The target, an RNA methyltransferase from Bacteroidota: MAFDSYQLERITQVLKARKVPFLAKSMMGGQVVIVDDKMLLGLDQDKNTKENRLMARIGEEAFSEAIKKPGCRLMDFTGRPMKGFVYVYPEGFDLDTDLEHWIDLALAFNPKAKKSKK

The starting design, a 71-residue minibinder: SVVDDGLAAFRKEVRPTRDLFDMYALGEKYIGKIMRAFLRSGDTSATEADVFEEAFRRFDDAVNEHHRALQ

Here is the predicted structure of the unmutated complex.
Amino acid sequence: MAFDSYQLERITQVLKARKVPFLAKSMMGGQVVIVDDKMLLGLDQDKNTKENRLMARIGEEAFSEAIKKPGCRLMDFTGRPMKGFVYVYPEGFDLDTDLEHWIDLALAFNPKAKKSKK
Amino acid sequence: SVVDDGLAAFRKEVRPTRDLFDMYALGEKYIGKIMRAFLRSGDTSATEADVFEEAFRRFDDAVNEHHRALQ
Repeated sequence: MAFDSYQLERITQVLKARKVPFLAKSMMGGQVVIVDDKMLLGLDQDKNTKENRLMARIGEEAFSEAIKKPGCRLMDFTGRPMKGFVYVYPEGFDLDTDLEHWIDLALAFNPKAKKSKK
Repeated sequence: SVVDDGLAAFRKEVRPTRDLFDMYALGEKYIGKIMRAFLRSGDTSATEADVFEEAFRRFDDAVNEHHRALQ
């Protein structure tokens, strides 16, 4: 599994512009962006289509509206939707304003999330 | 716990796997199994997102442990 470093740079530039401290680290063959010791976003490539995709932790309150947006897909590891997380495919983040929207949703939820275990 | 049980099963199945990306794919399969077991359990002490994040980190650790052992 791989990730597109250009997409990681797009994400980190938004976080820098908003003056948000973050850590990017490799996990499960992609990248995870951590803010306040909690997962904010993931970035990898779809194994079948090779498309870049985001995994965004946006919380259950934002979930029902988020899944209606272009390019937003359910995370269905379980055979049913994982509420609080979404995948976003390039249709949903190729425009800078759309990417910033997803980052801002994840940032809005991040203070409510439990901290990641080490 | 469901995460502990899933990791134990993963460690047995991953033994013959030598390609790192195959190890990741197997890890993702077991994360799916853990999430289904969590949902079936009816446990409300944690959210799906919290369990997923824990499983994701612990499986990354387990994959890296196995991959290092092959070196």

The site was rich in methionine. Target strands supplied M27, M39 and M55, along with V32, I34, R57 and F85, while loops added M28 and the stretch from M75 to M82. The binder lay against this surface with its second and third helices. All structures and binding changes here were computed, and none was measured at the bench.

In the first round, Y24R and M35R together yielded a binder predicted to be equivalent to the start, which was retained. Both sat on helix 2. Arginine at 24 lay against target M28 and G29, as tyrosine had. At 35, simple packing on target T78 gave way to hydrogen bonds with T78 and the backbone of R80 and P81, but binder R36 and L39 lost contacts with that loop, perhaps cancelling the gain.

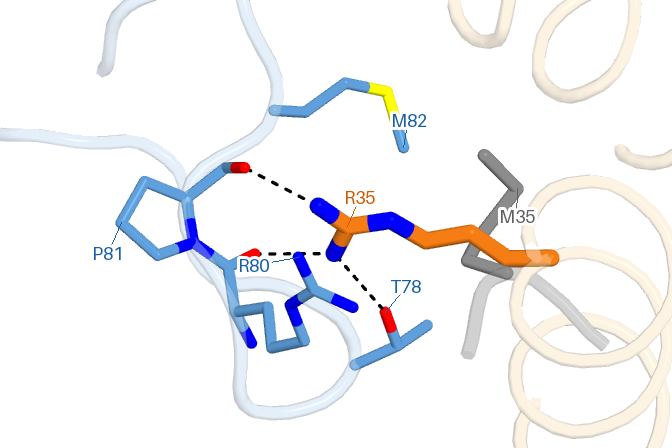
M35R beside target T78, R80, P81 and M82, with the old side chain gray, the new one orange and target residues blue. Throughout, dashed lines are the polar contacts of just the one model drawn; the text counts only contacts that most of the models share.

D60Y, on helix 3, appeared to compromise predicted binding and was dropped. The aspartate had rested against target M27 and M28 and hydrogen-bonded to the M28 backbone. The tyrosine could not be placed reliably, so loss of that bond was only a plausible explanation.

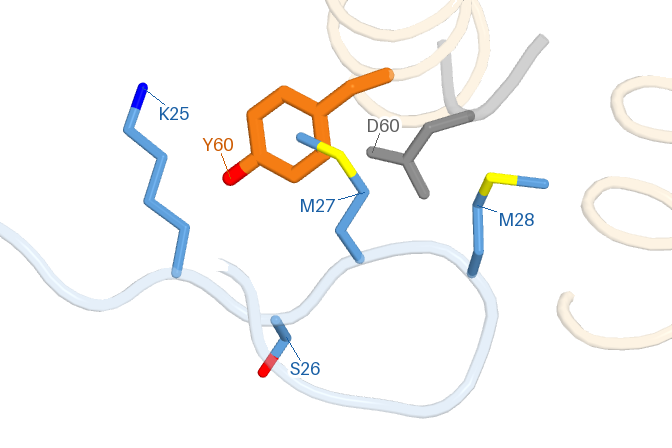
D60Y with target K25, S26, M27 and M28.

After F21I on helix 2 and F52M on helix 3, modelled binding remained comparable, and neither was kept. Position 21 lost its steady contact with target M1. Methionine at 52 still reached target M55, M75, M82 and F85, and although it gave up F77, binder F56 picked that residue up. A flexible hydrophobic side chain could apparently stand in for the ring.

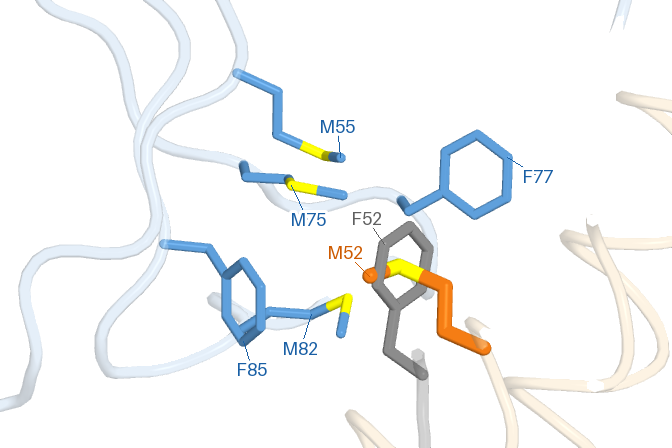
F52M among target M55, M75, F77, M82 and F85.

The R57F variant, altered on helix 3, was set against the start, and its predicted binding was far superior. The binder's arginine had touched only target M27, whereas phenylalanine reached M27, I34, M39 and S116. This largely nonpolar patch probably suited an uncharged ring much better than a guanidinium group, which is costly to strip of water. This became the best design so far.

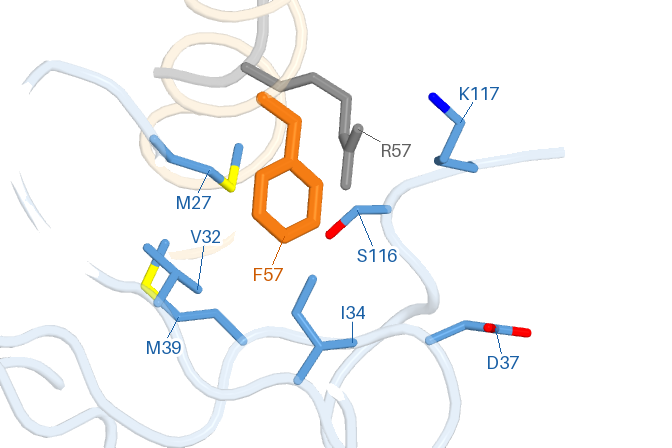
R57F with target M27, V32, I34, M39 and S116.

The model suggested that E53N with F57Y greatly hindered recognition of the target, and the pair was discarded. Binder E53, on helix 3, had hydrogen-bonded to the backbone of target M39 and formed a salt bridge with target R57. The shorter asparagine did neither, bonding to target S116 instead. Tyrosine at 57 meanwhile lost target I34 and M39, so either substitution could have been responsible.

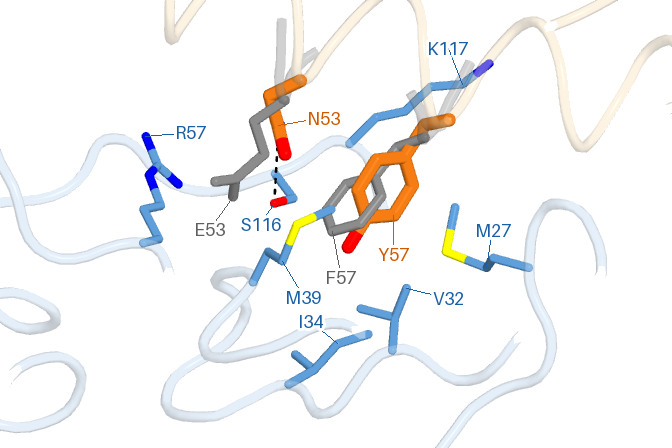
F57Y and E53N with target M27, I34, M39, R57 and S116.

E28Y on helix 2 and E48D on helix 3 yielded a binder predicted to be tighter, and both were carried forward. Position 28 exchanged a salt bridge with target K47 for packing on M28 and F77 and a hydrogen bond to the M28 backbone. Position 48 stayed on target M82 but lost its salt bridge to R80 and came near the like charge of target E60. The tyrosine looked the more helpful, though this round could not separate them.

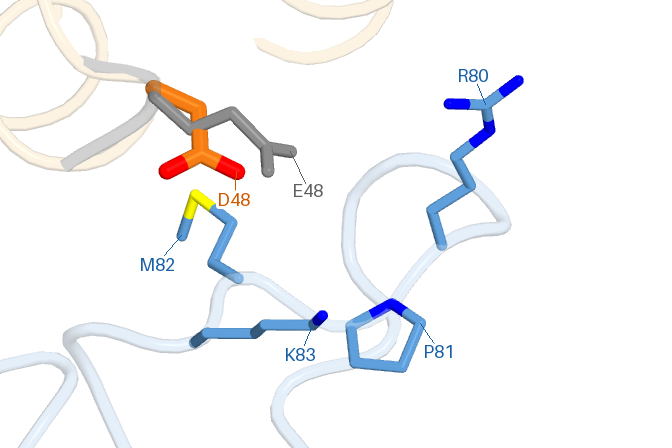
E48D beside target R80, P81, M82 and K83.

G27A with E53Q appeared neutral in the prediction, leaving the best design so far unchanged. Alanine on helix 2 settled against target M28, which glycine had only grazed. Glutamine at 53 kept the packing and backbone hydrogen bond at target M39 without the salt bridge to target R57, suggesting that the charge was dispensable.

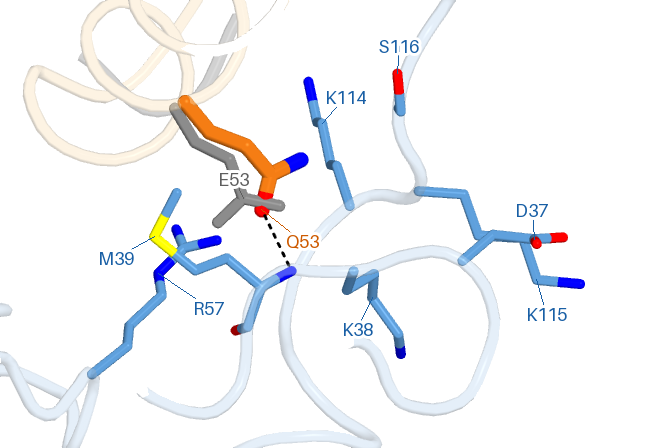
E53Q with target K38, M39, R57 and K114.

After the reversion Y28E, computed binding remained comparable, so Y28 stayed. Glutamate recovered the salt bridge to target K47 and surrendered the contacts with M28 and F77, while binder L39 returned to target T78. The two arrangements seemed about equally useful. That pointed toward E48D as the source of the earlier gain, although its contacts offered no explanation.

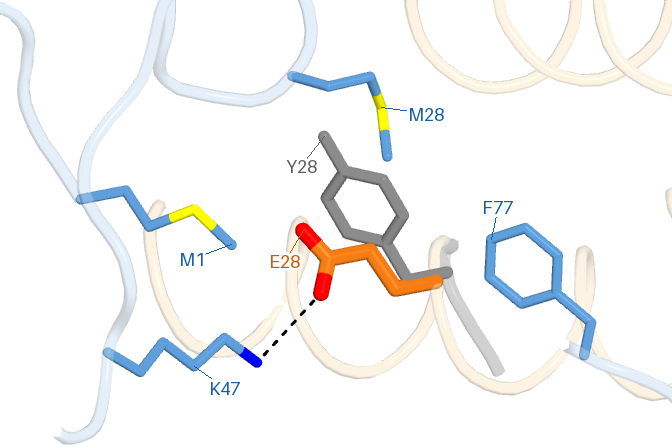
Y28E with target M1, M28, K47 and F77.

Set against the best design so far, D60I was far inferior in predicted binding and was not kept. Isoleucine held on to target M27 but lost both the packing and the backbone hydrogen bond at M28, and binder Y28 lost its own bond to that backbone. Even among methionines, this position seemed to need a small polar group able to pair with the main chain.

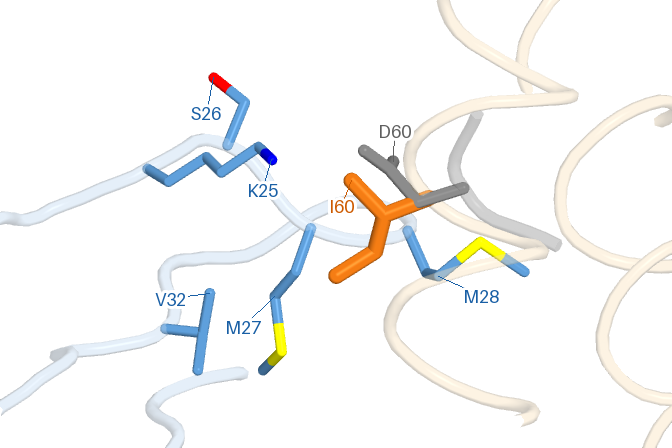
D60I with target K25, S26, M27, M28 and V32.

The model suggested that E53Y severely hindered recognition, so glutamate remained. Tyrosine preserved the hydrogen bond to the target M39 backbone and spread over K38, M39, R57, F85 and S116 of the target. The salt bridge went, but glutamine had also lacked it without evident harm. The ring may have been too bulky here, though the contacts alone did not explain so large a drop.

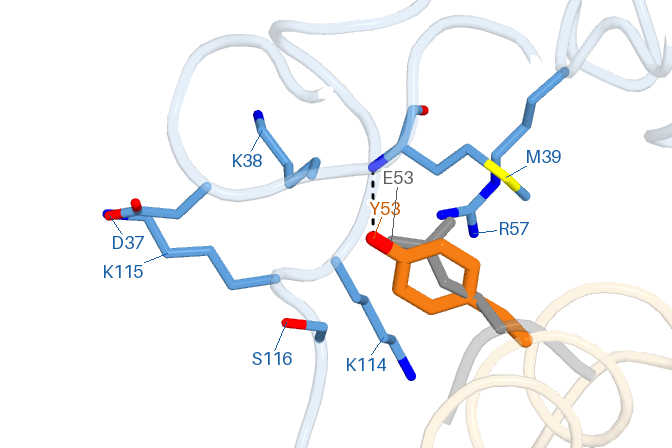
E53Y with target K38, M39, R57, K114 and S116.

F57W yielded a binder expected to be looser, and it was set aside. Tryptophan still met target M27 and I34 but no longer lay against M39. The larger indole probably could not sit in the patch as closely as a phenyl ring did.

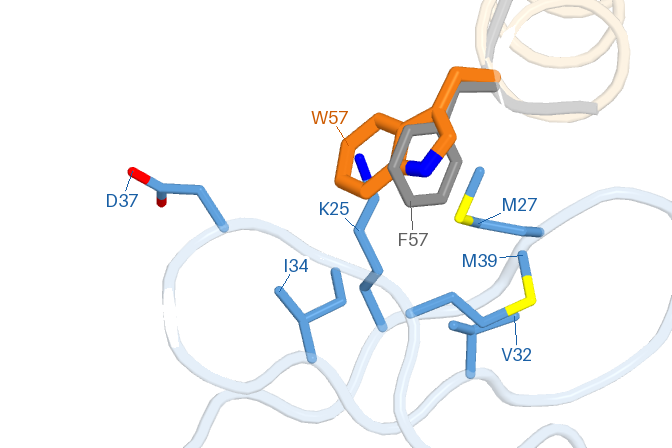
F57W among target M27, V32, I34 and M39.

G27Q appeared to compromise predicted binding badly, and glycine was retained. Glutamine pressed on target M28, where glycine had made only a glancing contact, and binder D60 lost its packing and hydrogen bond there, pairing with target K25 instead. Since alanine had been tolerated, the likely trouble was a longer side chain disturbing the arrangement around M28.

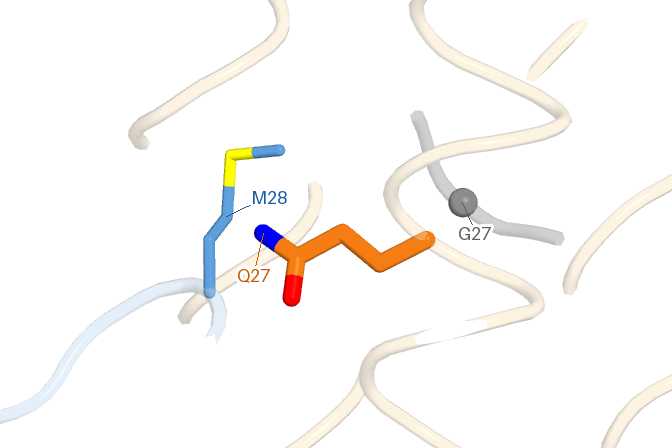
G27Q beside target M28.

After M35L and E53Q, modelled binding improved, and this became the best design so far. Leucine added target F77 to the T78 contact that methionine had made. Glutamine kept its hold on target M39, replaced the salt bridge to target R57 with a hydrogen bond, and also reached K38 and the K114 backbone. An amide both donates and accepts hydrogen bonds, which may have suited this spot, but neither substitution was tested alone.

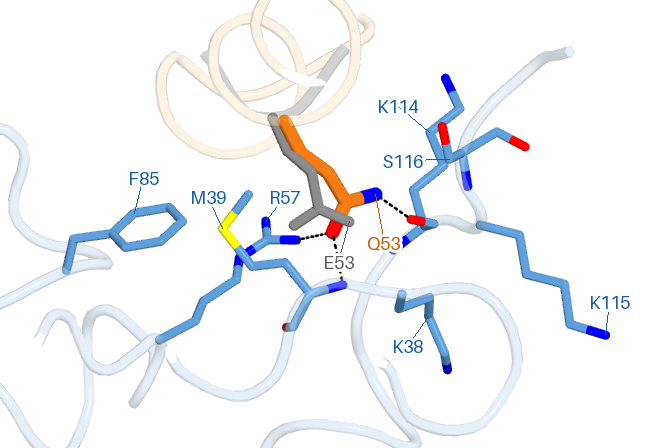
E53Q with target K38, M39, R57, F85 and K114.

The variant with F21N and D48E was indistinguishable from the best design so far in predicted binding, and was not adopted. Asparagine let go of target M1, again suggesting that this contact mattered little. Glutamate at 48 stayed on target M82 and escaped the nearby charge of target E60. Any advantage of aspartate was not evident here, leaving the gain from E28Y and E48D without a clear single source.

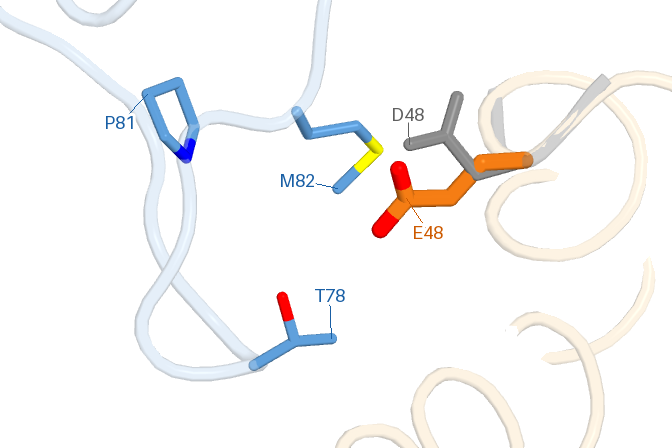
D48E beside target T78, P81 and M82.

The model suggested that D60M strongly hindered recognition, so aspartate stayed. Like isoleucine, methionine touched only target M27 and could not replace the hydrogen bond to the M28 backbone. Binder Y28 lost its bond to that backbone too, and binder F59 came away from M28, as though D60 helped hold the target loop against its neighbours.

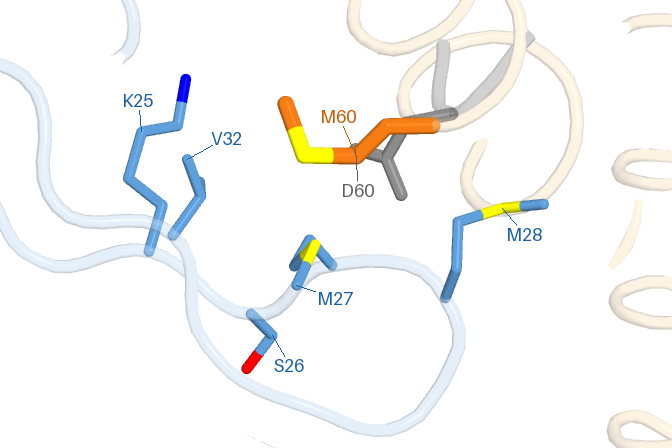
D60M with target K25, S26, M27, M28 and V32.

L35S combined with D60M yielded a binder predicted to be far looser, and neither was carried forward. Serine scarcely reached target T78, where leucine had covered both F77 and T78, and methionine at 60 again lost target M28. Because D60M alone had already done great harm, the cost of the serine could not be judged.

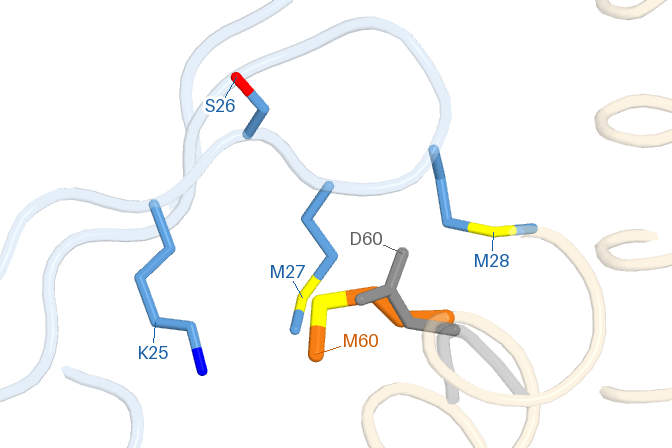
D60M beside target K25, S26, M27 and M28.

F57Y with D60N appeared to compromise computed binding, and the pair was dropped. Asparagine reproduced the contacts of aspartate, including the hydrogen bond to the target M28 backbone. Tyrosine gained a bond to the target M39 backbone but lost I34, as it had before. The hydroxyl may have shifted the ring, although loss of the charge at 60 could also have contributed.

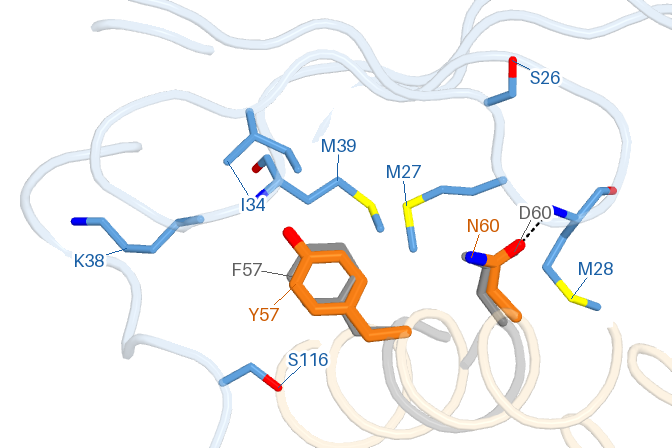
F57Y and D60N with target M27, M28, I34, M39 and S116.

After F56W and D60N, predicted binding deteriorated, and the best design so far stood. Binder F56, on helix 3, had lain against target M27, M28, V32 and M39. Tryptophan lost V32, and binder Y28 came off target F77, while asparagine again kept the contacts at 60. The indole may have fitted poorly, but D60N was common to this round and the previous one and could have accounted for both.

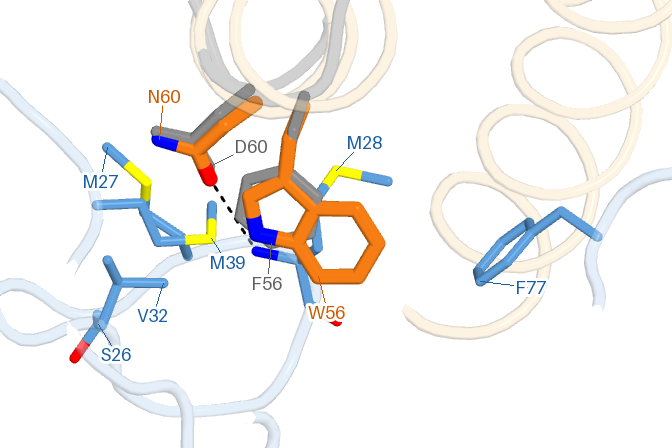
F56W and D60N with target M27, M28, V32, M39 and F77.

The F59L variant, altered on helix 3, was compared with the best design so far, and its predicted binding was superior, so it was kept. Leucine rested on target M28 as phenylalanine had, and binder Q53 lost its hydrogen bond to target R57. A smaller side chain may have fitted more easily beside M28, but the contacts did not account for the gain.

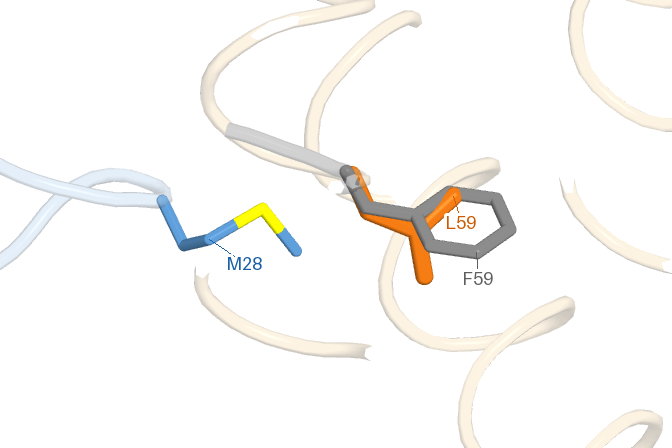
F59L beside target M28.

The best design overall carried E28Y, M35L, E48D, E53Q, R57F and F59L. It had a confidently modelled interface and was predicted to bind far better than the start.

Its sequence: SVVDDGLAAFRKEVRPTRDLFDMYALGYKYIGKILRAFLRSGDTSATDADVFQEAFFRLDDAVNEHHRALQ

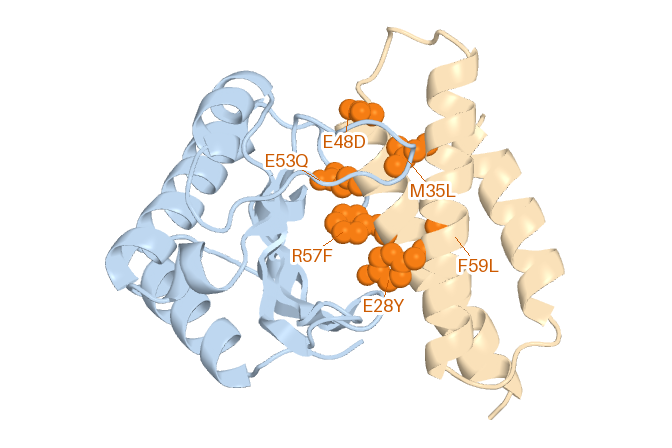
The whole final complex, with the target pale blue, the binder pale orange and the side chains that differ from the start as orange spheres.

Taken together, the predictions favored a hydrophobic face on helix 3, with polar side chains placed to meet the target backbone. Binder F52 and F56 covered the methionine-rich surface, and the clearest gain came from phenylalanine at 57, against target M27, I34 and M39. Arginine and tryptophan did worse there, as did both variants containing tyrosine. The preferred polar residues were aspartate at 60, bonded to the backbone of target M28, and glutamine or glutamate at 53, bonded to that of target M39. Leucine was favored over phenylalanine at 59, and leucine at 35 accompanied a gain, while binder positions 21, 28 and 48 showed no firm preference.

The predictions argued against hydrophobic or aromatic residues at binder position 60, tyrosine at 53, and a long side chain at 27, where glycine or alanine left room for target M28. Asparagine at 53 or 60 and tryptophan at 56 were also suspect, though each was seen only alongside another substitution.